Interviewer: Which surface of the molybdate ABC transporter substrate-binding protein does this minibinder cover?

The target: MLKFLYVLVFIFLFTSSGWAKDVITVYCGAGMRKPMDKIGRAFEKKYGVSVRYNYAGSNTLLSQMELTRKGDCYMPGATMYIEKAKEKGFVDYEKPVAYHIPVIVVPEGNPANIKSLKDLIKPGVRVILGDPKACAIGKLGNKILKKNKIYKGVQKNVIAIAATVNELVVYMCMGQADASIIWKASLLGTEDKTDIIEIPKEENIIKVIPIGRLTFSKHKKIAKRFVDFVASSEGKNIFKECGFTAYPDPKYKK

The starting binder: SRERLLRELRRLLAFFQRLQEFREKEKKKKKKKSSSSSSSSKKKNKKKKNGGGDDDEDDDDFLNGIEETIIRLKMRIQEILQKLMRS

This is the structural model for those sequences.
Amino acid sequence: MLKFLYVLVFIFLFTSSGWAKDVITVYCGAGMRKPMDKIGRAFEKKYGVSVRYNYAGSNTLLSQMELTRKGDCYMPGATMYIEKAKEKGFVDYEKPVAYHIPVIVVPEGNPANIKSLKDLIKPGVRVILGDPKACAIGKLGNKILKKNKIYKGVQKNVIAIAATVNELVVYMCMGQADASIIWKASLLGTEDKTDIIEIPKEENIIKVIPIGRLTFSKHKKIAKRFVDFVASSEGKNIFKECGFTAYPDPKYKK
Amino acid sequence: SRERLLRELRRLLAFFQRLQEFREKEKKKKKKKSSSSSSSSKKKNKKKKNGGGDDDEDDDDFLNGIEETIIRLKMRIQEILQKLMRS
């Protein structure tokens, strides 16, 4: 009787953990890896569905979807890419999740007394920018500077070009430049080494991060549930824990 | 142009030295924080048995950024040295 009880307990433990799980494939912009890895684990825990990510640039992901016509969800870095996907007939359900917000970053204490974008052109200000060919904040930072008609003036003050956001953050944390333009979310955990200067909405170019369900998904109900989970208060709280601002926010709402 | 290369080299070597010191300081800070300040976080080793508990602390963007910056500084320094040797 006792040996039979041990066998029953052993079978229960193995059978409860041995069930095959459904899998969804999510095309995701690389910039959202940190919150989306956490969300994927939370979704699996709650619904018993495995989430497999393909992380790449938003245009690369769109090309992969166009070529393969496979996958369940798409989270690009901006609504522009969801609109492109909708034009191709690839997305039939979508929700906004978070903002991706450029800010001016200075070393702690703001030694160069930078108060706005126009201060980046003052003589003697040392600016580091991202490489527009290597990282999205470099490309977007240049667009912001052009929008505000200060691009040429700021270029005179640029002392270095960084290939990644992480390199930009290190320069600023070590006071190697007086100012940069970096994603607000990328500064999480550096509050003791950097200060943020908000760029007014009218001077800025703020991205809304969406998620969409793919029309060629073989898991339409699960894919919709994933979109809703990411855009839920739980999903948005995970984005906030990773330094993002959840959509909507009155400060950034258009 | 040789004077400008030498000024840049001195600047990069000084930054490289400070960055290596900064890296060691940040590694000590992370080690100290993980061992002394948050014992309740350490108790989450039980999460590995639940089949989804990757430790989010494994992916440290700031320390990765330091290593990326070191690699790039080495490359820039090497490029300047090559230019100086050719001039």
């Amino acid at each position: 009787m006792l040996k039979f009880l041990y066998v029953l307990v052993f079978i229960f433990l193995f059978t409860s953990s041995g069930w095959a799980k459904d899998v969804i494939t999510v095309y995701c912009g690389a910039g959202m890896r940190k919150p989306m890895d956490k969300i994927g684990r939370a979704f699996e825990k709650k619904y018993g569905v495995s989430v497999r990510y393909n992380y790449a640039g938003s245009n690369t992901l769109l090309s992969q979807m166009e070529l393969t016509r496979k996958g369940d969800c798409y989270m690009p870095g901006a609504t522009m890419y969801i609109e492109k996907a909708k034009e191709k007939g690839f997305v039939d359900y979508e929700k906004p999740v978070a903002y991706h917000i450029p800010v001016i970053v200075v070393p702690e204490g703001n030694p160069a007394n930078i108060k706005s974008l126009k201060d980046l052109i003052k003589p003697g200000v040392r600016v580091i920018l991202g490489d527009p060919k290597a990282c999205a904040i470099g490309k977007l930072g240049n667009k912001i500077l052009k929008k505000n008609k200060i691009y040429k003036g700021v270029q005179k003050n640029v002392i270095a070009i960084a290939a990644t956001v992480n390199e930009l953050v290190v320069y600023m944390c070590m006071g190697q430049a007086d100012a940069s333009i970096i994603w607000k979310a990328s500064l999480l955990g550096t509050e003791d080494k950097t200060d943020i200067i908000e760029i007014p909405k009218e001077e800025n170019i703020i991205k809304v991060i969406p998620i969409g369900r793919l029309t060629f998904s073989k898991h339409k109900k699960i894919a919709k549930r994933f979109v809703d989970f990411v855009a839920s208060s739980e999903g948005k709280n995970i984005f906030k824990e990773c330094g993002f601002t959840a959509y909507p926010d009155p400060k950034y709402k258009k | 142009s040789r004077e400008r290369l030498l000024r840049e080299l001195r600047r990069l070597l000084a930054f490289f030295q400070r960055l290596q010191e900064f890296r060691e300081k940040e590694k000590k800070k992370k080690k100290k924080k993980s061992s002394s300040s948050s014992s309740s976080s350490k108790k989450k080793n039980k999460k590995k048995k639940n089949g989804g508990g990757d430790d989010d602390e494994d992916d440290d963007d700031f320390l990765n950024g330091i290593e990326e910056t070191i690699i790039r500084l080495k490359m820039r320094i090497q490029e300047i040295l090559q230019k100086l040797m050719r001039s």

Designer: Mainly the target helix bearing Glu167, Val170, Tyr171 and Met174, plus a neighbouring loop with Asp192 and Lys193. The binder's first and third helices lie against it. Every structure and binding effect here is computed, not measured.

Interviewer: What's the predicted binding outcome of histidine in place of the binder's Thr69, with methionine in place of Arg72?

Designer: A large reduction. Thr69 sits against the target's Glu167, Val170 and Tyr171, while Arg72 forms a salt bridge with Glu167. The variant has no reliable pose. Crowding or lost charge pairing could be responsible.

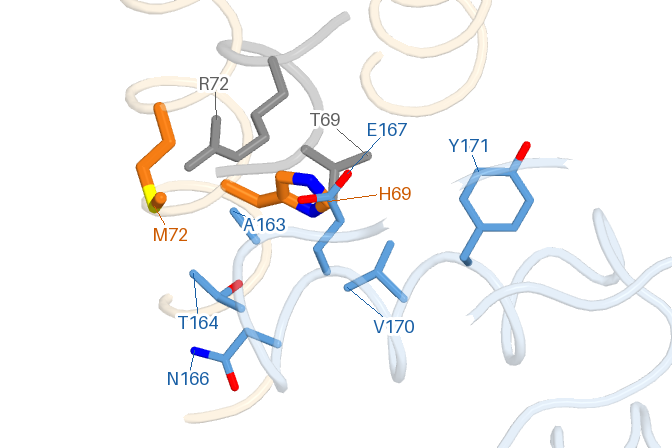
Histidine in place of Thr69 and methionine in place of Arg72 near target Glu167, Val170 and Tyr171, with old side chains gray, new ones orange and target residues blue. These views use one predicted model apiece and draw its polar contacts as dashes; some don't hold up in repeat predictions, and the text doesn't count them.

Interviewer: Should valine in place of Leu73, with leucine in place of Arg76, bind worse than the running best?

Designer: No, the prediction is about the same. Leu73 only grazes target Tyr171, and Arg76 has no lasting contact, nor does either replacement. The starting design stays.

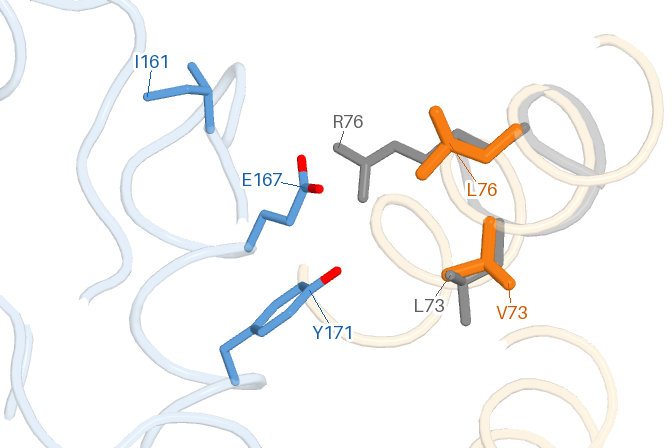
Valine in place of Leu73 and leucine in place of Arg76, near target Glu167 and Tyr171.

Interviewer: How does alanine in place of Gly65 affect the bound state?

Designer: It is predicted to be stabilised, making this the running best. Glycine brushes target Asn166 and Val170, whereas alanine rests on Asn166. Its methyl probably fills a gap and steadies the third helix. Binder Glu68 switches its hydrogen bond from target Thr164 to Asn166, and binder Phe62 gains target Thr190.

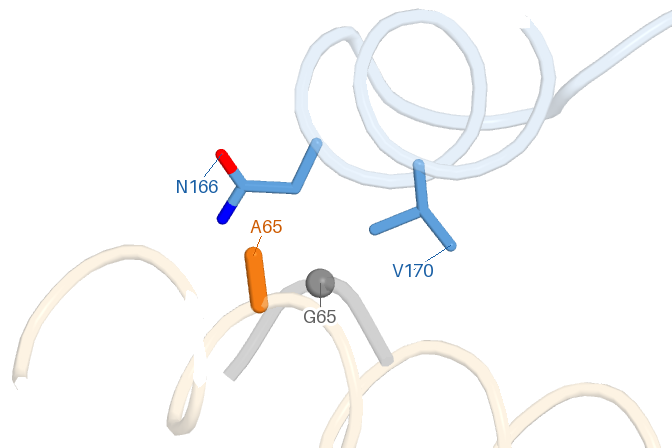
Alanine in place of Gly65, beside target Asn166 and Val170.

Interviewer: Methionine in place of Phe15, with lysine in place of Arg18, would impair recognition. True?

Designer: Not true; predicted recognition improves, and both carry forward. On the first helix, methionine keeps phenylalanine's contacts with target Tyr171 and Gln176 but loses Met174. Lysine, like arginine, skims Met174 and Gln176. These contacts don't explain the gain, and neither change can be credited alone.

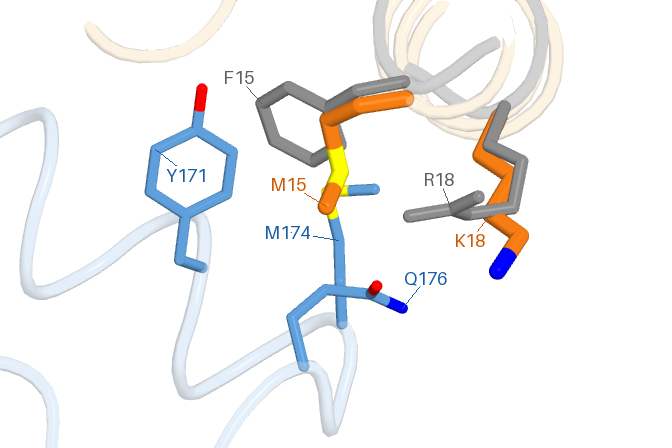
Methionine in place of Phe15 and lysine in place of Arg18, near target Tyr171, Met174 and Gln176.

Interviewer: What is expected from tyrosine in place of Glu26, with isoleucine in place of Glu68?

Designer: A large drop in predicted binding. Glu26's salt bridge to target Lys193 and Glu68's hydrogen bond to target Asn166 disappear, as do bridges to target Asp192 and Lys34. These polar partners seem poorly served by more hydrophobic side chains.

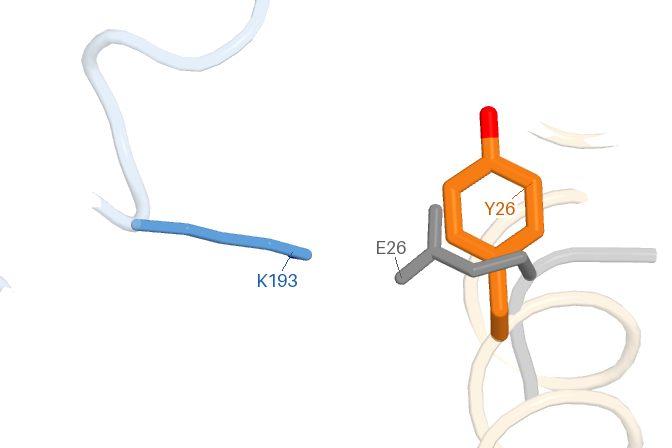
Tyrosine in place of Glu26, near target Lys193.

Interviewer: Would phenylalanine in place of Leu19, with asparagine in place of Gly51, bind worse?

Designer: Yes, far worse in the prediction. Leucine touches target Met174; phenylalanine also reaches Val170 and Tyr171. But binder Met15 loses target Gln176 and binder Phe22 loses target Cys173, suggesting crowding. Loop position 51 makes no stable contact either way, though it could contribute.

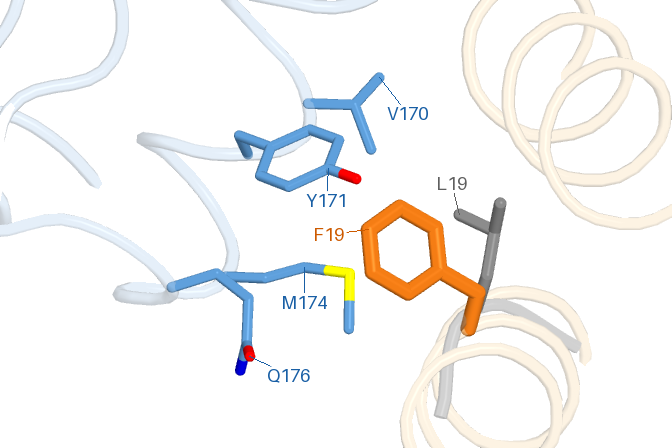
Phenylalanine in place of Leu19, near target Val170, Tyr171 and Met174.

Interviewer: How does the bound state respond to tyrosine in place of Phe22, with proline in place of Phe62?

Designer: It is strongly destabilised in the model. Both rings lie against target Cys173 and Lys193, and without them no dependable pose emerges. Tyrosine adds a polar hydroxyl and proline can disrupt a helix, so either might be responsible.

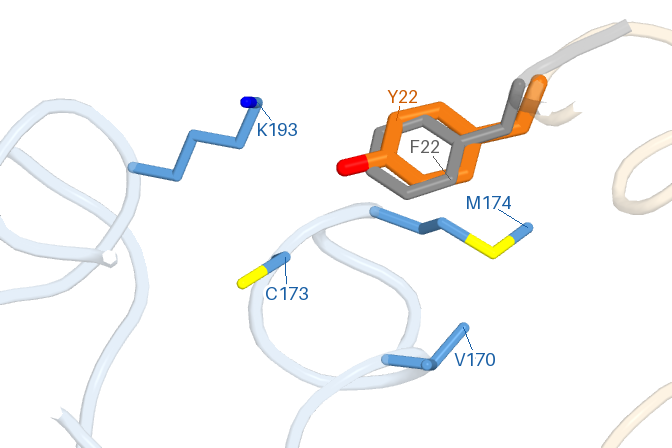
Tyrosine in place of Phe22, near target Cys173, Met174 and Lys193.

Interviewer: Lysine in place of Phe62 would impair recognition. True?

Designer: True, severely, by prediction. Phenylalanine covers target Cys173, Thr190 and Lys193; lysine yields no credible pose. Losing the ring and putting positive charge beside Lys193 probably both hurt.

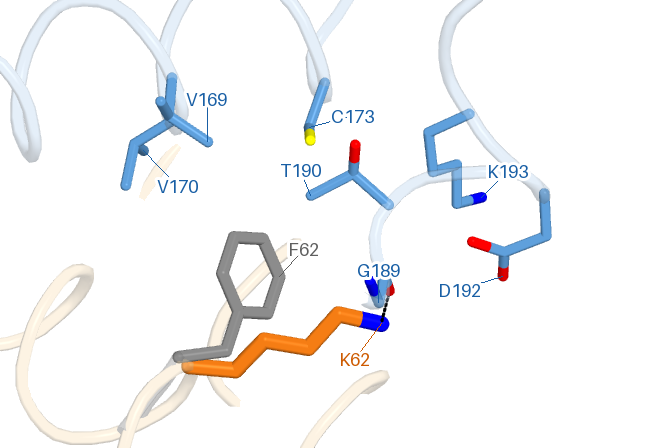
Lysine in place of Phe62, near target Cys173, Thr190 and Lys193.

Interviewer: What's the outcome of alanine in place of Asn64, with leucine in place of Arg72?

Designer: A predicted improvement, and both join the running best. By now Arg72 merely leans on target Thr164; leucine lies against Glu167 instead, perhaps along its carbon chain. Position 64 stays off the interface, though alanine may favor the helix. Their contributions can't be separated.

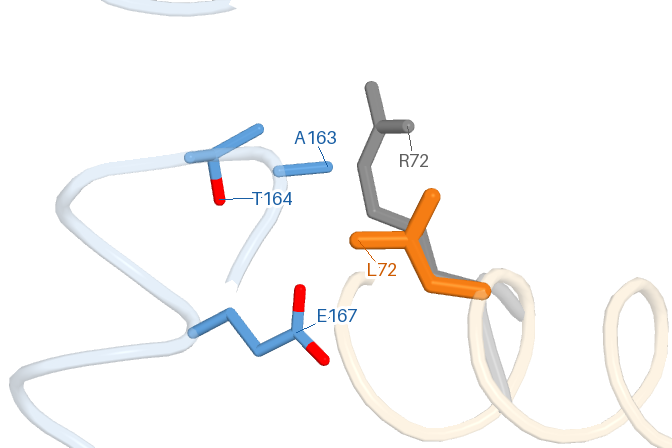
Leucine in place of Arg72, near target Thr164 and Glu167.

Interviewer: Should valine in place of Phe22 bind worse than that design?

Designer: Yes, it is expected to be much worse. The ring spans target Cys173, Met174 and Lys193, while valine reaches only Met174. It seems too small, even with binder Lys18 settling onto Met174.

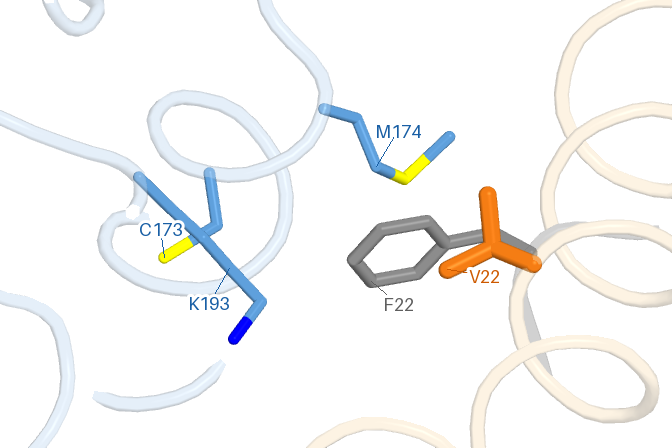
Valine in place of Phe22, near target Cys173, Met174 and Lys193.

Interviewer: What happens to the bound state with valine in place of Phe22 and glycine in place of Lys42?

Designer: It is predicted to be destabilised. Valine again keeps only target Met174. Position 42, on the second helix, has no steady contact before or after, so the milder decline is unexplained.

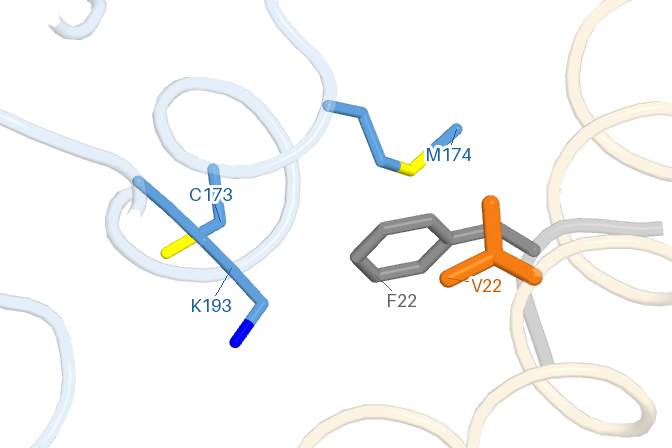
Valine in place of Phe22, with target Cys173, Met174 and Lys193.

Interviewer: Leucine in place of Arg76, alone, would impair recognition. True?

Designer: True; the predicted loss is large. In the running best, Arg76 forms a salt bridge with target Glu167, and leucine leaves no trustworthy pose. The earlier variant tolerated this change, but Arg76 was then unengaged and Arg72 supplied the bridge. Glu167 apparently favors a positive partner.

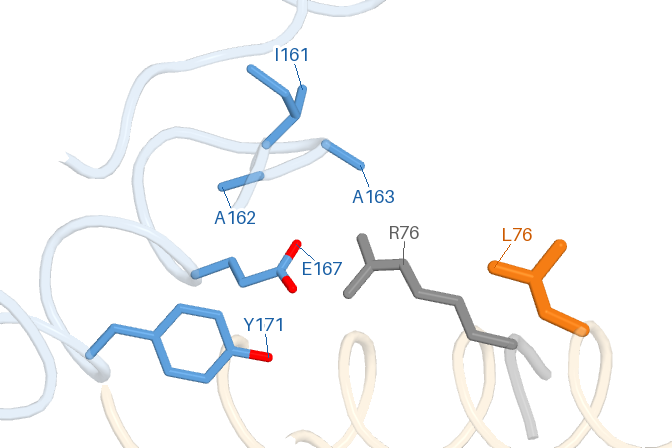
Leucine in place of Arg76, laid onto the earlier design's pose, near target Glu167 and Tyr171.

Interviewer: What's the binding outcome of serine in place of Gly53?

Designer: No meaningful predicted shift, so glycine stays. The loop's backbone hydrogen bond to target Glu241 goes, as does binder Lys29's bridge to target Asp192. Both appear dispensable here.

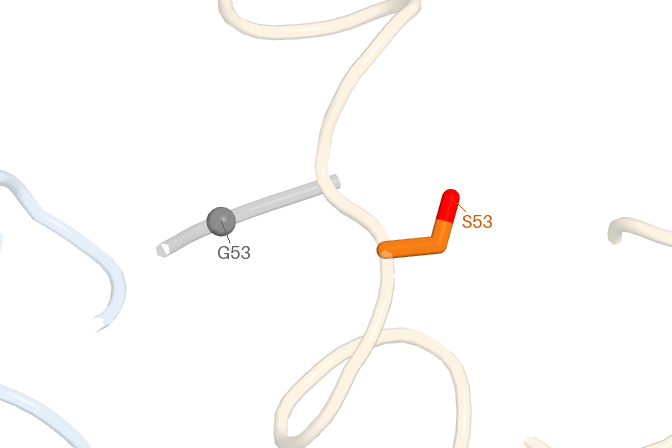
Serine in place of Gly53, with the old binder laid onto the new pose and no target residue close enough to draw.

Interviewer: Would valine in place of Phe22, with alanine in place of Lys28, bind worse?

Designer: Yes, far worse as modelled. Valine hardly reaches even target Met174, and binder Ile66 loses target Val170. Position 28 has no lasting contact either way, so the missing ring is the likelier cause.

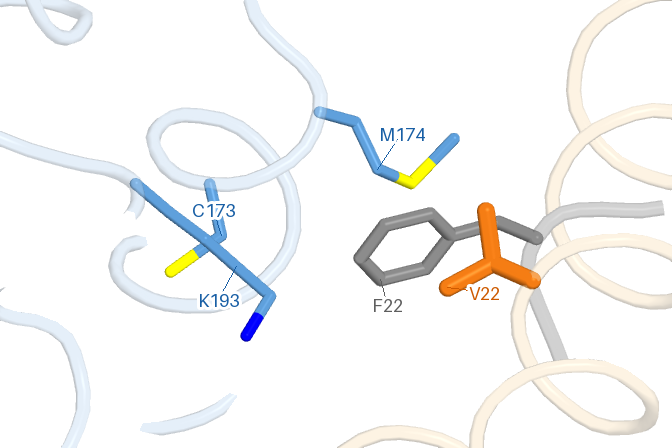
Valine in place of Phe22, beside target Cys173, Met174 and Lys193.

Interviewer: How would you characterise the bound state with aspartate in place of Glu26?

Designer: Destabilised, according to the prediction. The salt bridge to target Lys193 survives, so the contacts don't explain it. Aspartate's shorter reach or weaker helix preference might.

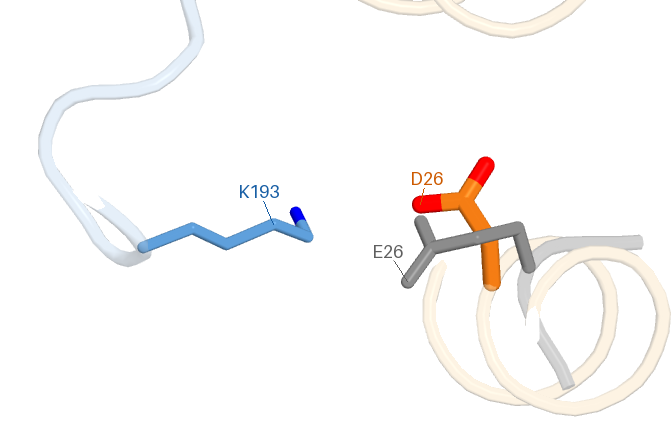
Aspartate in place of Glu26, near target Lys193.

Interviewer: Valine in place of Phe22, with asparagine in place of Glu26, would impair recognition. True?

Designer: True, greatly, in the model. Both positions lose target Lys193, as does binder Phe62, and neutral asparagine cannot form a salt bridge. Binder Lys18 gains a hydrogen bond to target Met174's backbone, apparently too little to compensate.

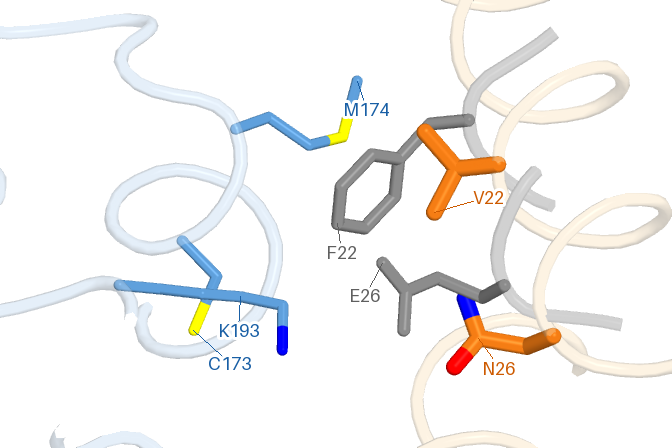
Valine in place of Phe22 and asparagine in place of Glu26, near target Cys173, Met174 and Lys193.

Interviewer: What's the outcome of serine in place of Leu19?

Designer: A large predicted reduction. Leucine's contact with target Met174 vanishes, the pose shifts, and contacts with target Gln176, Asp192 and Lys34 go too. Serine is probably too small and polar for this spot.

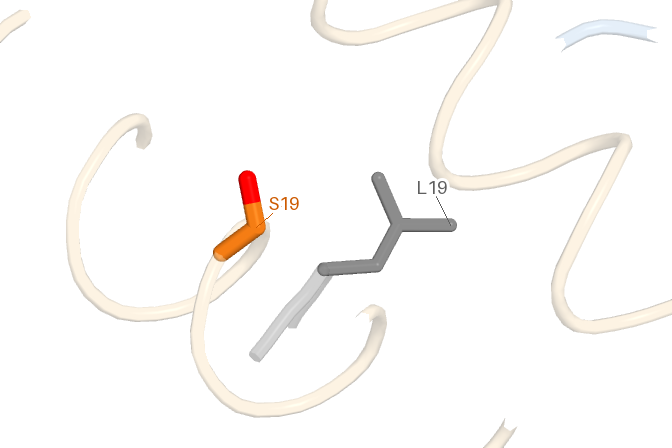
Serine in place of Leu19, with the old binder laid onto the new pose and no target residue close enough to draw.

Interviewer: Which design is best overall?

Designer: The one carrying Met15, Lys18, Ala64, Ala65 and Leu72. It is predicted to bind far better than the start, with a confidently modelled interface.

Its sequence: SRERLLRELRRLLAMFQKLQEFREKEKKKKKKKSSSSSSSSKKKNKKKKNGGGDDDEDDDDFLAAIEETIILLKMRIQEILQKLMRS

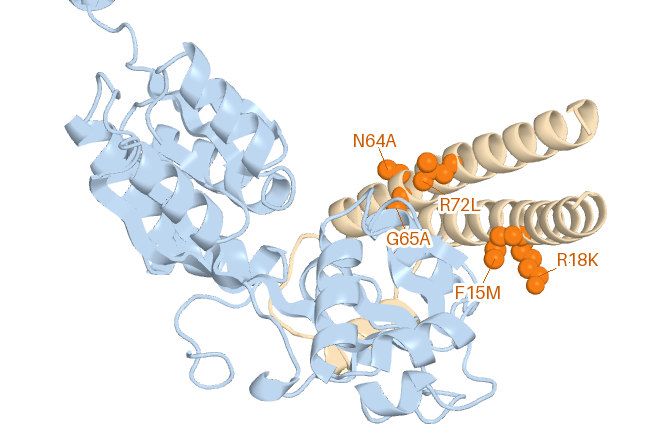
The final complex, with the target pale blue, the binder pale orange and side chains that differ from the start as orange spheres.

Interviewer: What does this target want from a binder?

Designer: The predictions favor a hydrophobic centre over target Val170, Cys173 and Met174, with phenylalanines at binder positions 22 and 62 and a medium-sized leucine at 19. Alanine suits 65, against target Asn166. Met15 and Leu72 fit too, though each arrived with another change.

Around that centre, they favor complementary charges: binder Glu26 for target Lys193, and binder Arg76 for target Glu167. Avoid shrinking 19 or 22, putting lysine at 62, shortening Glu26, or leaving target Glu167 without a positive partner.